# Nanobody design against a glutaredoxin domain-containing protein

The target was a glutaredoxin domain-containing protein from unclassified Chloroflexota.

Target sequence: MSSEAPYVLYHRLADPASAAIRAKIVEAGLKPLVDFQNVEGDGADAFAARGGRAVPALWDGKRLHQGSDAVRLALGAIIASGEQQK

Starting nanobody, numbered sequentially along the chain: QVQLVESGGGLVQAGGSLRLSCAASGSISRIVNMGWYRQAPGKQRELVAAIAIFPDPNYADSVKGRFTISRGNAKNTVYLQMNSLSVEDTAVYYCAARVLVTSRRTRRLKSYTYWGQGTQVTVSS

The two are predicted to dock like this:
């Protein structure tokens, strides 16, 4: 039984900044860990409940990082925090 | 597995320039970070410059404004343009690449770092 992804990207389909972030998440191989939720659809209620005001926004399980720059920094931190293997 | 091959090192006079190249081969589709490190005799290996999918490139303070890291059209090559070289830049320069692996089943993120064998840069006064 699958569990929820640990991260949620709140986005709009037509928003260029959202599209750029979605493409980078897929390119990095992070999509299995990041659920994309459209704020004009299935993500609307959760986005509002989490204080969402701007897309793209990334929920990291504790706080919402809003805006393209904040999302890029949060994703960089997630990548850097990955368990390093020898 | 990823193999890294550095090139472009050599002897250069102070004030001069060199351009280092690093080519990755093998399982390169998930490289998310490539960078350059250097190690001078008797010193610890230190970060010089890195470029990642997120965020923008970062540099050691000692090379800011003099060195530029860039990526080739494909994800598998990175360059280090080194200008205004001084004797303190003399070191072996190593390319490194970080590869992410995600487990869909466990929802875990793991990374592996691969290193080249290094290329010598020697700056004479």
């Amino acid at each position: 039984m699958s569990s929820e992804a640990p991260y949620v990207l709140y986005h709009r389909l037509a928003d260029p900044a959202s599209a750029a972030i979605r493409a980078k998440i897929v390119e990095a191989g992070l999509k299995p860990l990041v659920d994309f939720q459209n704020v004009e659809g299935d993500g609307a209620d959760a986005f509002a409940a989490r204080g969402g005001r701007a897309v793209p926004a990334l929920w990291d399980g504790k706080r919402l990082h809003q805006g393209s720059d904040a999302v890029r920094l949060a994703l960089g931190a997630i990548i850097a925090s990955g368990e390093q293997q020898k | 597995q990823v193999q890294l091959v550095e090139s472009g090192g050599g002897l250069v006079q102070a004030g001069g320039s060199l351009r280092l190249s690093c080519a990755a081969s093998g399982s390169i589709s998930r490289i998310v970070n490539m960078g350059w490190y250097r190690q001078a005799p008797g010193k610890q290996r230190e970060l010089v410059a890195a470029i990642a999918i997120f965020p923008d490139p970062n540099y050691a303070d000692s090379v800011k404004g003099r060195f530029t890291i860039s990526r080739g059209n494909a994800k598998n090559t990175v360059y280090l343009q080194m200008n205004s070289l001084s004797v303190e830049d003399t070191a072996v320069y190593y390319c490194a690449a970080r590869v992410l692996v995600t487990s869909r089943r466990t929802r875990r993120l793991k990374s592996y770092t691969y290193w080249g064998q290094g290329t010598q840069v020697t700056v004479s006064s």

All structures and binding outcomes described here were computed predictions, not laboratory measurements.

## CDR3 and the target's loops

The first step, Arg104Asp in the binder's CDR3, was predicted to leave binding essentially unchanged and was not kept. Both side chains lay against target Pro32, so this contact seemed indifferent to the sign of the charge. Elsewhere, binder Arg107 came to rest on target Glu4, and binder Arg98 stopped packing against target Ala80.

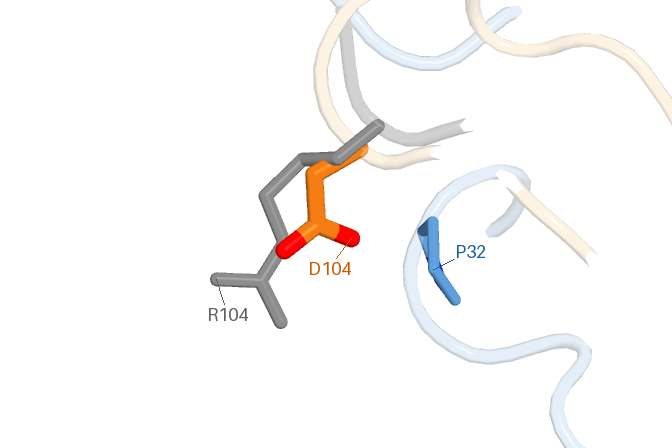
Arg104Asp beside target Pro32, with the old side chain in gray, the new one in orange and the target in blue. The close-ups each come from a single predicted structure, whose polar contacts are dashed; only those that persist from model to model count as bonds in the text.

Leu109Lys, also in CDR3, was predicted to impair binding. The leucine had nestled against target Leu33, Ile78 and Gly82, with a main-chain hydrogen bond to Glu83. The variant could not be placed on the target with confidence, plausibly because a charged amine is costly to bury in such a nonpolar patch. Leucine stayed.

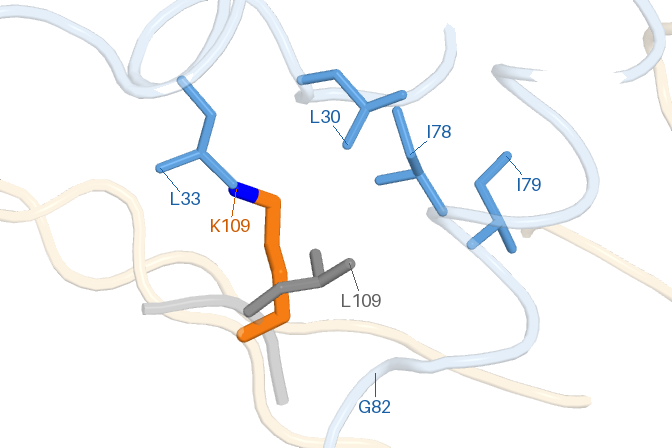
Leu109Lys laid onto the parent's pose, with target Leu30, Leu33, Ile78, Ile79 and Gly82.

Ser111Thr was predicted to improve binding and entered the parent sequence. Both residues formed backbone hydrogen bonds with Glu83 and Gln85 in the target's C-terminal tail. Binder Arg107 and Leu109 gained contacts with target Pro6 and Ile79, respectively, while binder Arg98 lost interactions with target Ile79, Ala80 and Gly82. Threonine is beta-branched and favors an extended backbone, which may have suited the pairing with the tail.

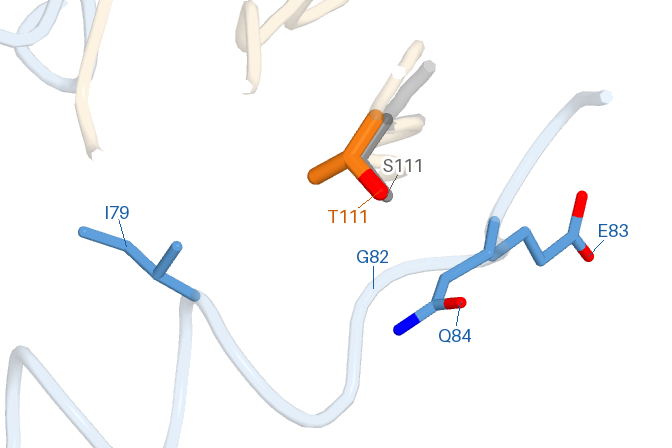
Ser111Thr with target Ile79, Gly82, Glu83 and Gln84.

The next change, Arg107Leu, was predicted to be harmless but offered no gain, so the parent sequence stood. Arginine had hydrogen-bonded to the backbone of target Glu4 and leaned on Pro6. Leucine gave up that bond, kept Pro6 and reached target Leu33, perhaps an even trade of a polar interaction for a hydrophobic one.

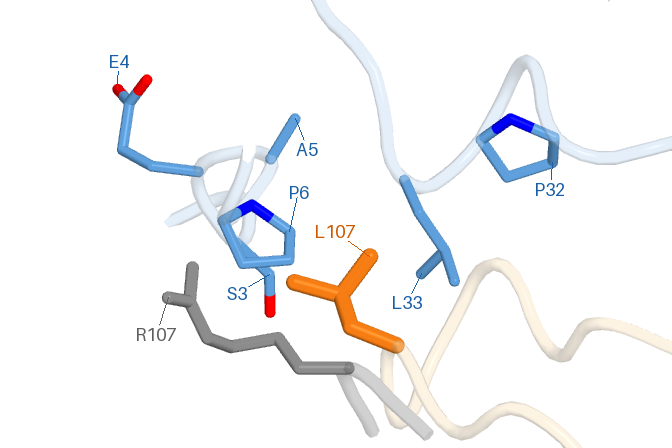
Arg107Leu with target Ser3, Glu4, Ala5, Pro6, Pro32 and Leu33.

## The CDR2 and CDR3 edges

In CDR2, Asp56Asn was predicted to be harmful and was set aside. Neither the acid nor its neutral amide made lasting contact with the target. The only loss was in another loop, between binder Thr102 and target Leu30, and the contacts offered no clear explanation.

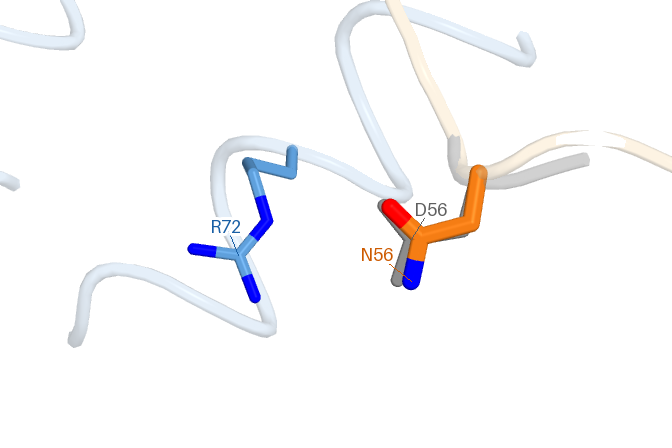
Asp56Asn near target Arg72.

Tyr112Thr, late in CDR3, was predicted to be damaging. Tyrosine had rested against target Gln85, and with threonine no reliable model of the complex emerged. A short side chain probably could not replace the broad surface that the ring presented to the tail. Tyrosine was retained.

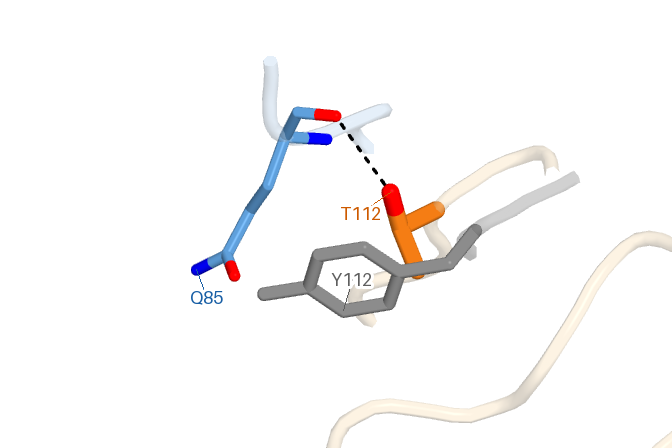
Tyr112Thr with target Gln85.

Ala52Asn + Arg107Leu was predicted to be advantageous, and both changes were carried forward. In CDR2, Asn52 just grazed target Gly76, where alanine had had no stable partner. Leu107 lay against target Glu4 and Pro32. Binder Arg98 recovered hydrogen bonds to the backbone of target Ile79 and Gly82, although binder Val32 and Ile53 lost some packing. Because Arg107Leu alone had been neutral in the same parent, the benefit likely came from Asn52 or from the combination.

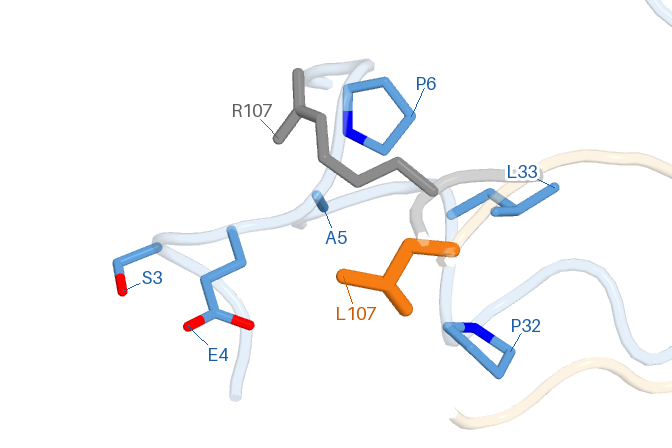
Arg107Leu, one change of the pair, with target Ser3, Glu4, Ala5, Pro6, Pro32 and Leu33.

## CDR3 around the hydrophobic patch

Leu109Phe was predicted to improve binding, giving a new parent sequence. The ring kept leucine's contacts with target Leu33, Ile79 and Gly82 and took up Ile78 in place of Leu30, while the main-chain bond to Glu83 dropped out. Binder Val32 and Ile53 also settled against target Ala28, and binder Phe54 against target Gly76, as Arg98 lost the bonds it had just recovered. The larger, flat side chain may have filled the nonpolar patch more completely.

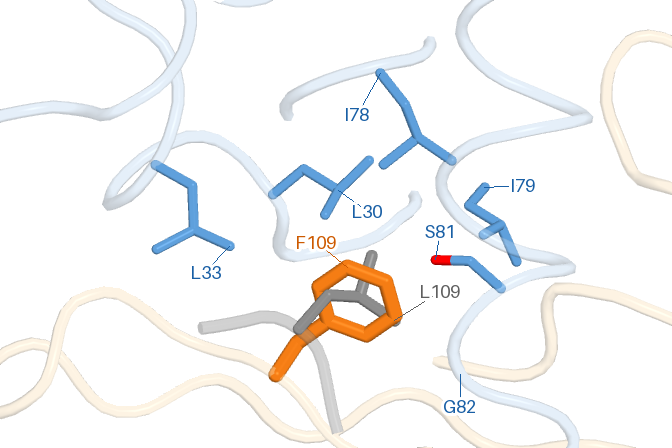
Leu109Phe with target Leu30, Leu33, Ile78, Ile79, Ser81 and Gly82.

The reversion Thr111Ser was predicted to impair binding, and threonine remained. In this parent, Thr111 only skimmed target Ile79, Gly82, Glu83 and Gln85, whereas serine made backbone hydrogen bonds with Glu83 and Gln85. The contacts therefore did not explain the result. Threonine had now been preferred in two backgrounds, consistent with an effect on the shape of the loop.

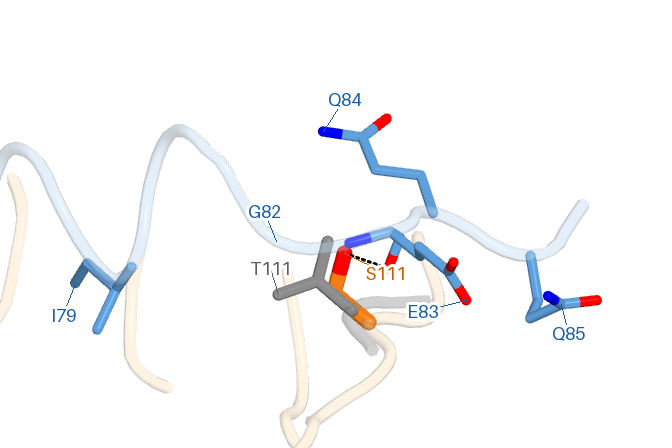
Thr111Ser with target Ile79, Gly82, Glu83, Gln84 and Gln85.

Leu107Trp was predicted to be harmful and was not adopted. Leucine had touched target Glu4 and Leu33. Tryptophan spread across target Ser3, Glu4, Ala5, Pro6 and Pro32 and hydrogen-bonded to Ser3, but left Leu33. Wider contact with a probably flexible N-terminal segment may not have repaid the cost of accommodating the bulky indole.

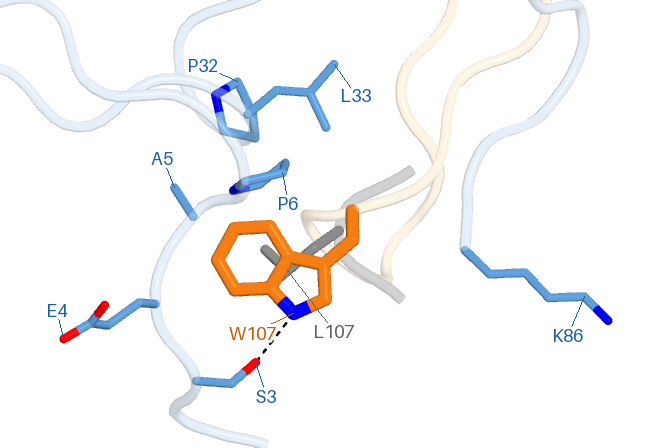
Leu107Trp with target Ser3, Glu4, Ala5, Pro6, Pro32, Leu33 and Lys86.

Together, Thr102Phe + Phe109Trp were predicted to be severely damaging and were discarded. Thr102 had hydrogen-bonded to the backbone of target Gly29 and shared target Leu33 with Phe109. The variant had no dependable binding pose. Removing the hydroxyl and enlarging two side chains over one patch could have cost a bond and caused crowding, but neither change was tested alone.

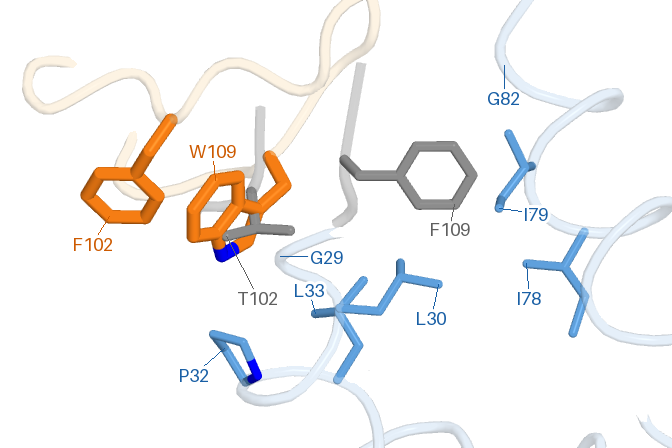
Thr102Phe + Phe109Trp laid onto the parent's pose, with target Gly29, Leu30, Pro32, Leu33, Ile78, Ile79 and Gly82.

Arg98Tyr + Phe109Leu was predicted to impair binding greatly, so the parent sequence was kept. Position 98 had no persistent target contact before or after. Leu109 regained target Leu30 and the main-chain bond to Glu83 but lacked the contact with Ile79, and binder Phe54 drew away from target Gly76. Losing the ring at 109 probably contributed, given the earlier single change there, though the share due to Tyr98 was unresolved.

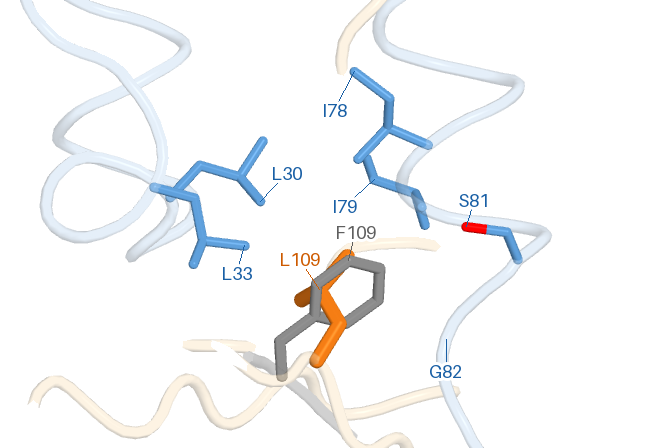
Phe109Leu, one change of the pair, with target Leu30, Leu33, Ile78, Ile79, Ser81 and Gly82.

## The CDRs along the target's helices

Asp56Asn, tried in the current parent sequence, was predicted to be helpful and was kept. Aspartate had only brushed target Arg72 and Leu73. Asparagine packed against Leu73, and binder Ile53 regained target Glu27. The same change had been unfavorable earlier, so removing the charge was not beneficial in itself. The intervening changes at 52, 107 and 109 may have positioned CDR2 where a neutral amide could sit against the leucine.

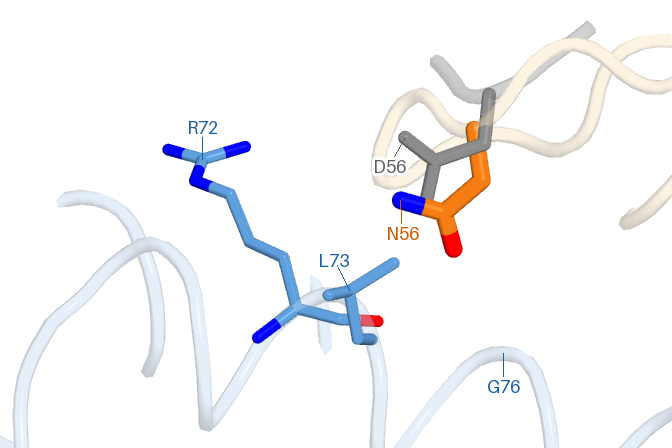
Asp56Asn with target Arg72, Leu73 and Gly76.

In CDR1, Ser29Thr was predicted to be tolerated, with no real shift in binding, and was not carried forward. Serine's glancing contact with target Glu27 disappeared, as did the packing of binder Thr102 on target Leu30. The position seemed too peripheral for an added methyl group to matter.

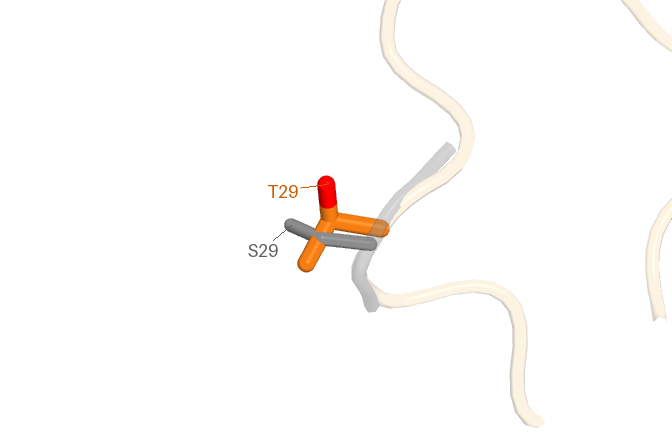
Ser29Thr, with no target residue close enough to be drawn.

The step Asn52Met + Leu100Tyr was predicted to be very harmful, and the parent sequence stood. Asn52 had been in light contact with target Gly76 and Ile79, while Leu100 in CDR3 bridged target Leu30 and Ile79. The variant's placement on the target was uncertain. Both new side chains were longer and might have crowded the region around Ile79, but their effects could not be separated.

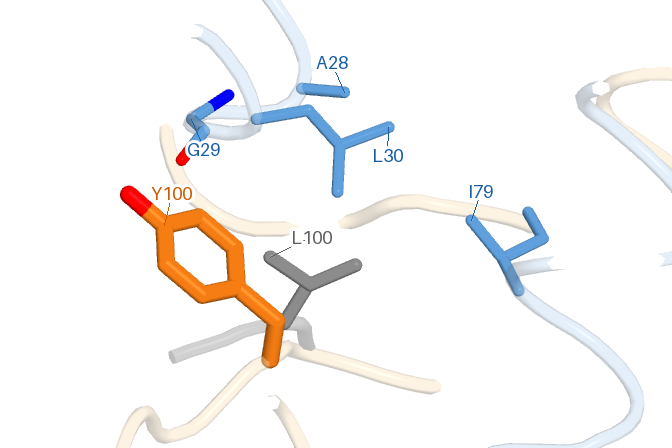
Leu100Tyr from the paired variant, laid onto the parent's pose, with target Ala28, Gly29, Leu30 and Ile79.

Pro55Gln in CDR2 was predicted to impair binding and was dropped. Proline had made only faint contact with target Arg72, and glutamine found no steady partner. Binder Ile53 lost target Glu27 and Ala28, and binder Val32 also lost Ala28, which binder Arg30 picked up. Proline restricts the backbone, so its role may have been to hold neighboring side chains in place.

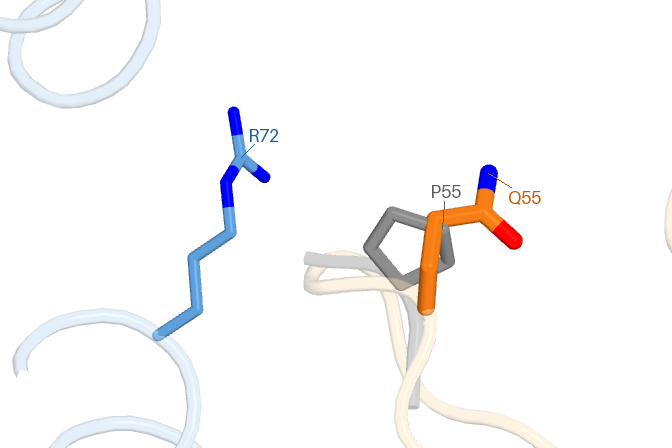
Pro55Gln near target Arg72.

## CDR3 beside the target's tail

Tyr112Met was predicted to be damaging, so tyrosine stayed. Methionine scarcely reached target Gln85, against which the ring had packed. Contacts shifted elsewhere too, with gains in CDR3 but losses between binder Arg30, Val32 and Ile53 and the target stretch from Glu27 to Gly29. Since neither threonine nor methionine matched tyrosine, its flat ring was likely the useful feature.

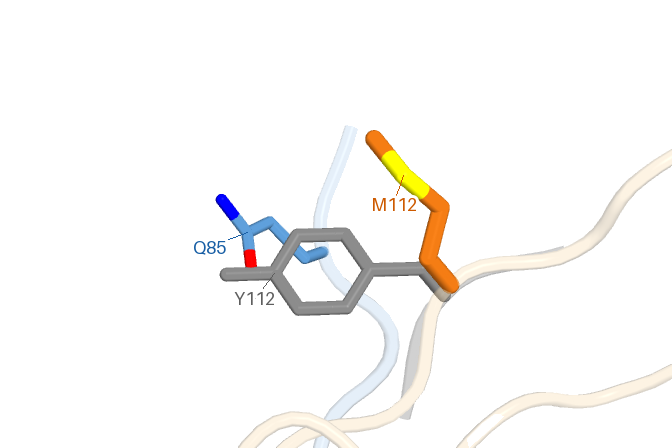
Tyr112Met with target Gln85.

## The whole interface

The best design carried Ala52Asn + Asp56Asn + Arg107Leu + Leu109Phe + Ser111Thr. It was predicted to bind far better than the starting nanobody, and its interface was modelled with confidence.

Final sequence: QVQLVESGGGLVQAGGSLRLSCAASGSISRIVNMGWYRQAPGKQRELVAAINIFPNPNYADSVKGRFTISRGNAKNTVYLQMNSLSVEDTAVYYCAARVLVTSRRTLRFKTYTYWGQGTQVTVSS

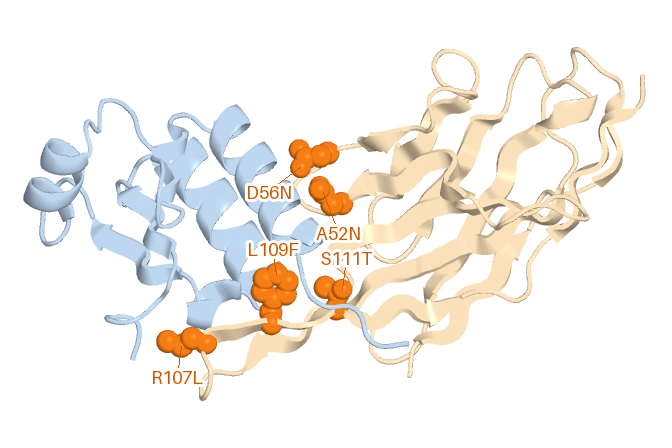
The final complex, with the target in pale blue, the binder in pale orange and side chains that differ from the start as orange spheres.

The predictions favored a binder that covered the nonpolar patch of target Leu30, Leu33, Ile78 and Ile79. Phenylalanine at binder position 109 was preferred to leucine there. It sat alongside binder Leu100 and Thr102, the latter also hydrogen-bonded to the backbone of target Gly29. Along the helices, binder Val32, Ile53 and Phe54 supplied hydrophobic packing, and framework Lys75 formed a salt bridge with target Glu27, although none of these four was varied.

At the target's tail, the models favored backbone pairing with Glu83 and Gln85, with threonine at binder position 111 and tyrosine at 112. In CDR2 they favored proline at 55, asparagine at 52 as tested with Leu107, and asparagine at 56 only in the later background. Binder positions 29 and 104 accepted the substitutions tried.

The predictions argued against lysine at 109, tryptophan at 107, and giving up the ring of Pro55 or Tyr112. Enlarging 102 and 109 together, or 52 and 100 together, was strongly disfavored, as was Arg98Tyr + Phe109Leu. Overall, they favored closely fitted hydrophobic side chains at the center of the site, while extra contacts with the target's terminal loops did not by themselves improve predicted binding.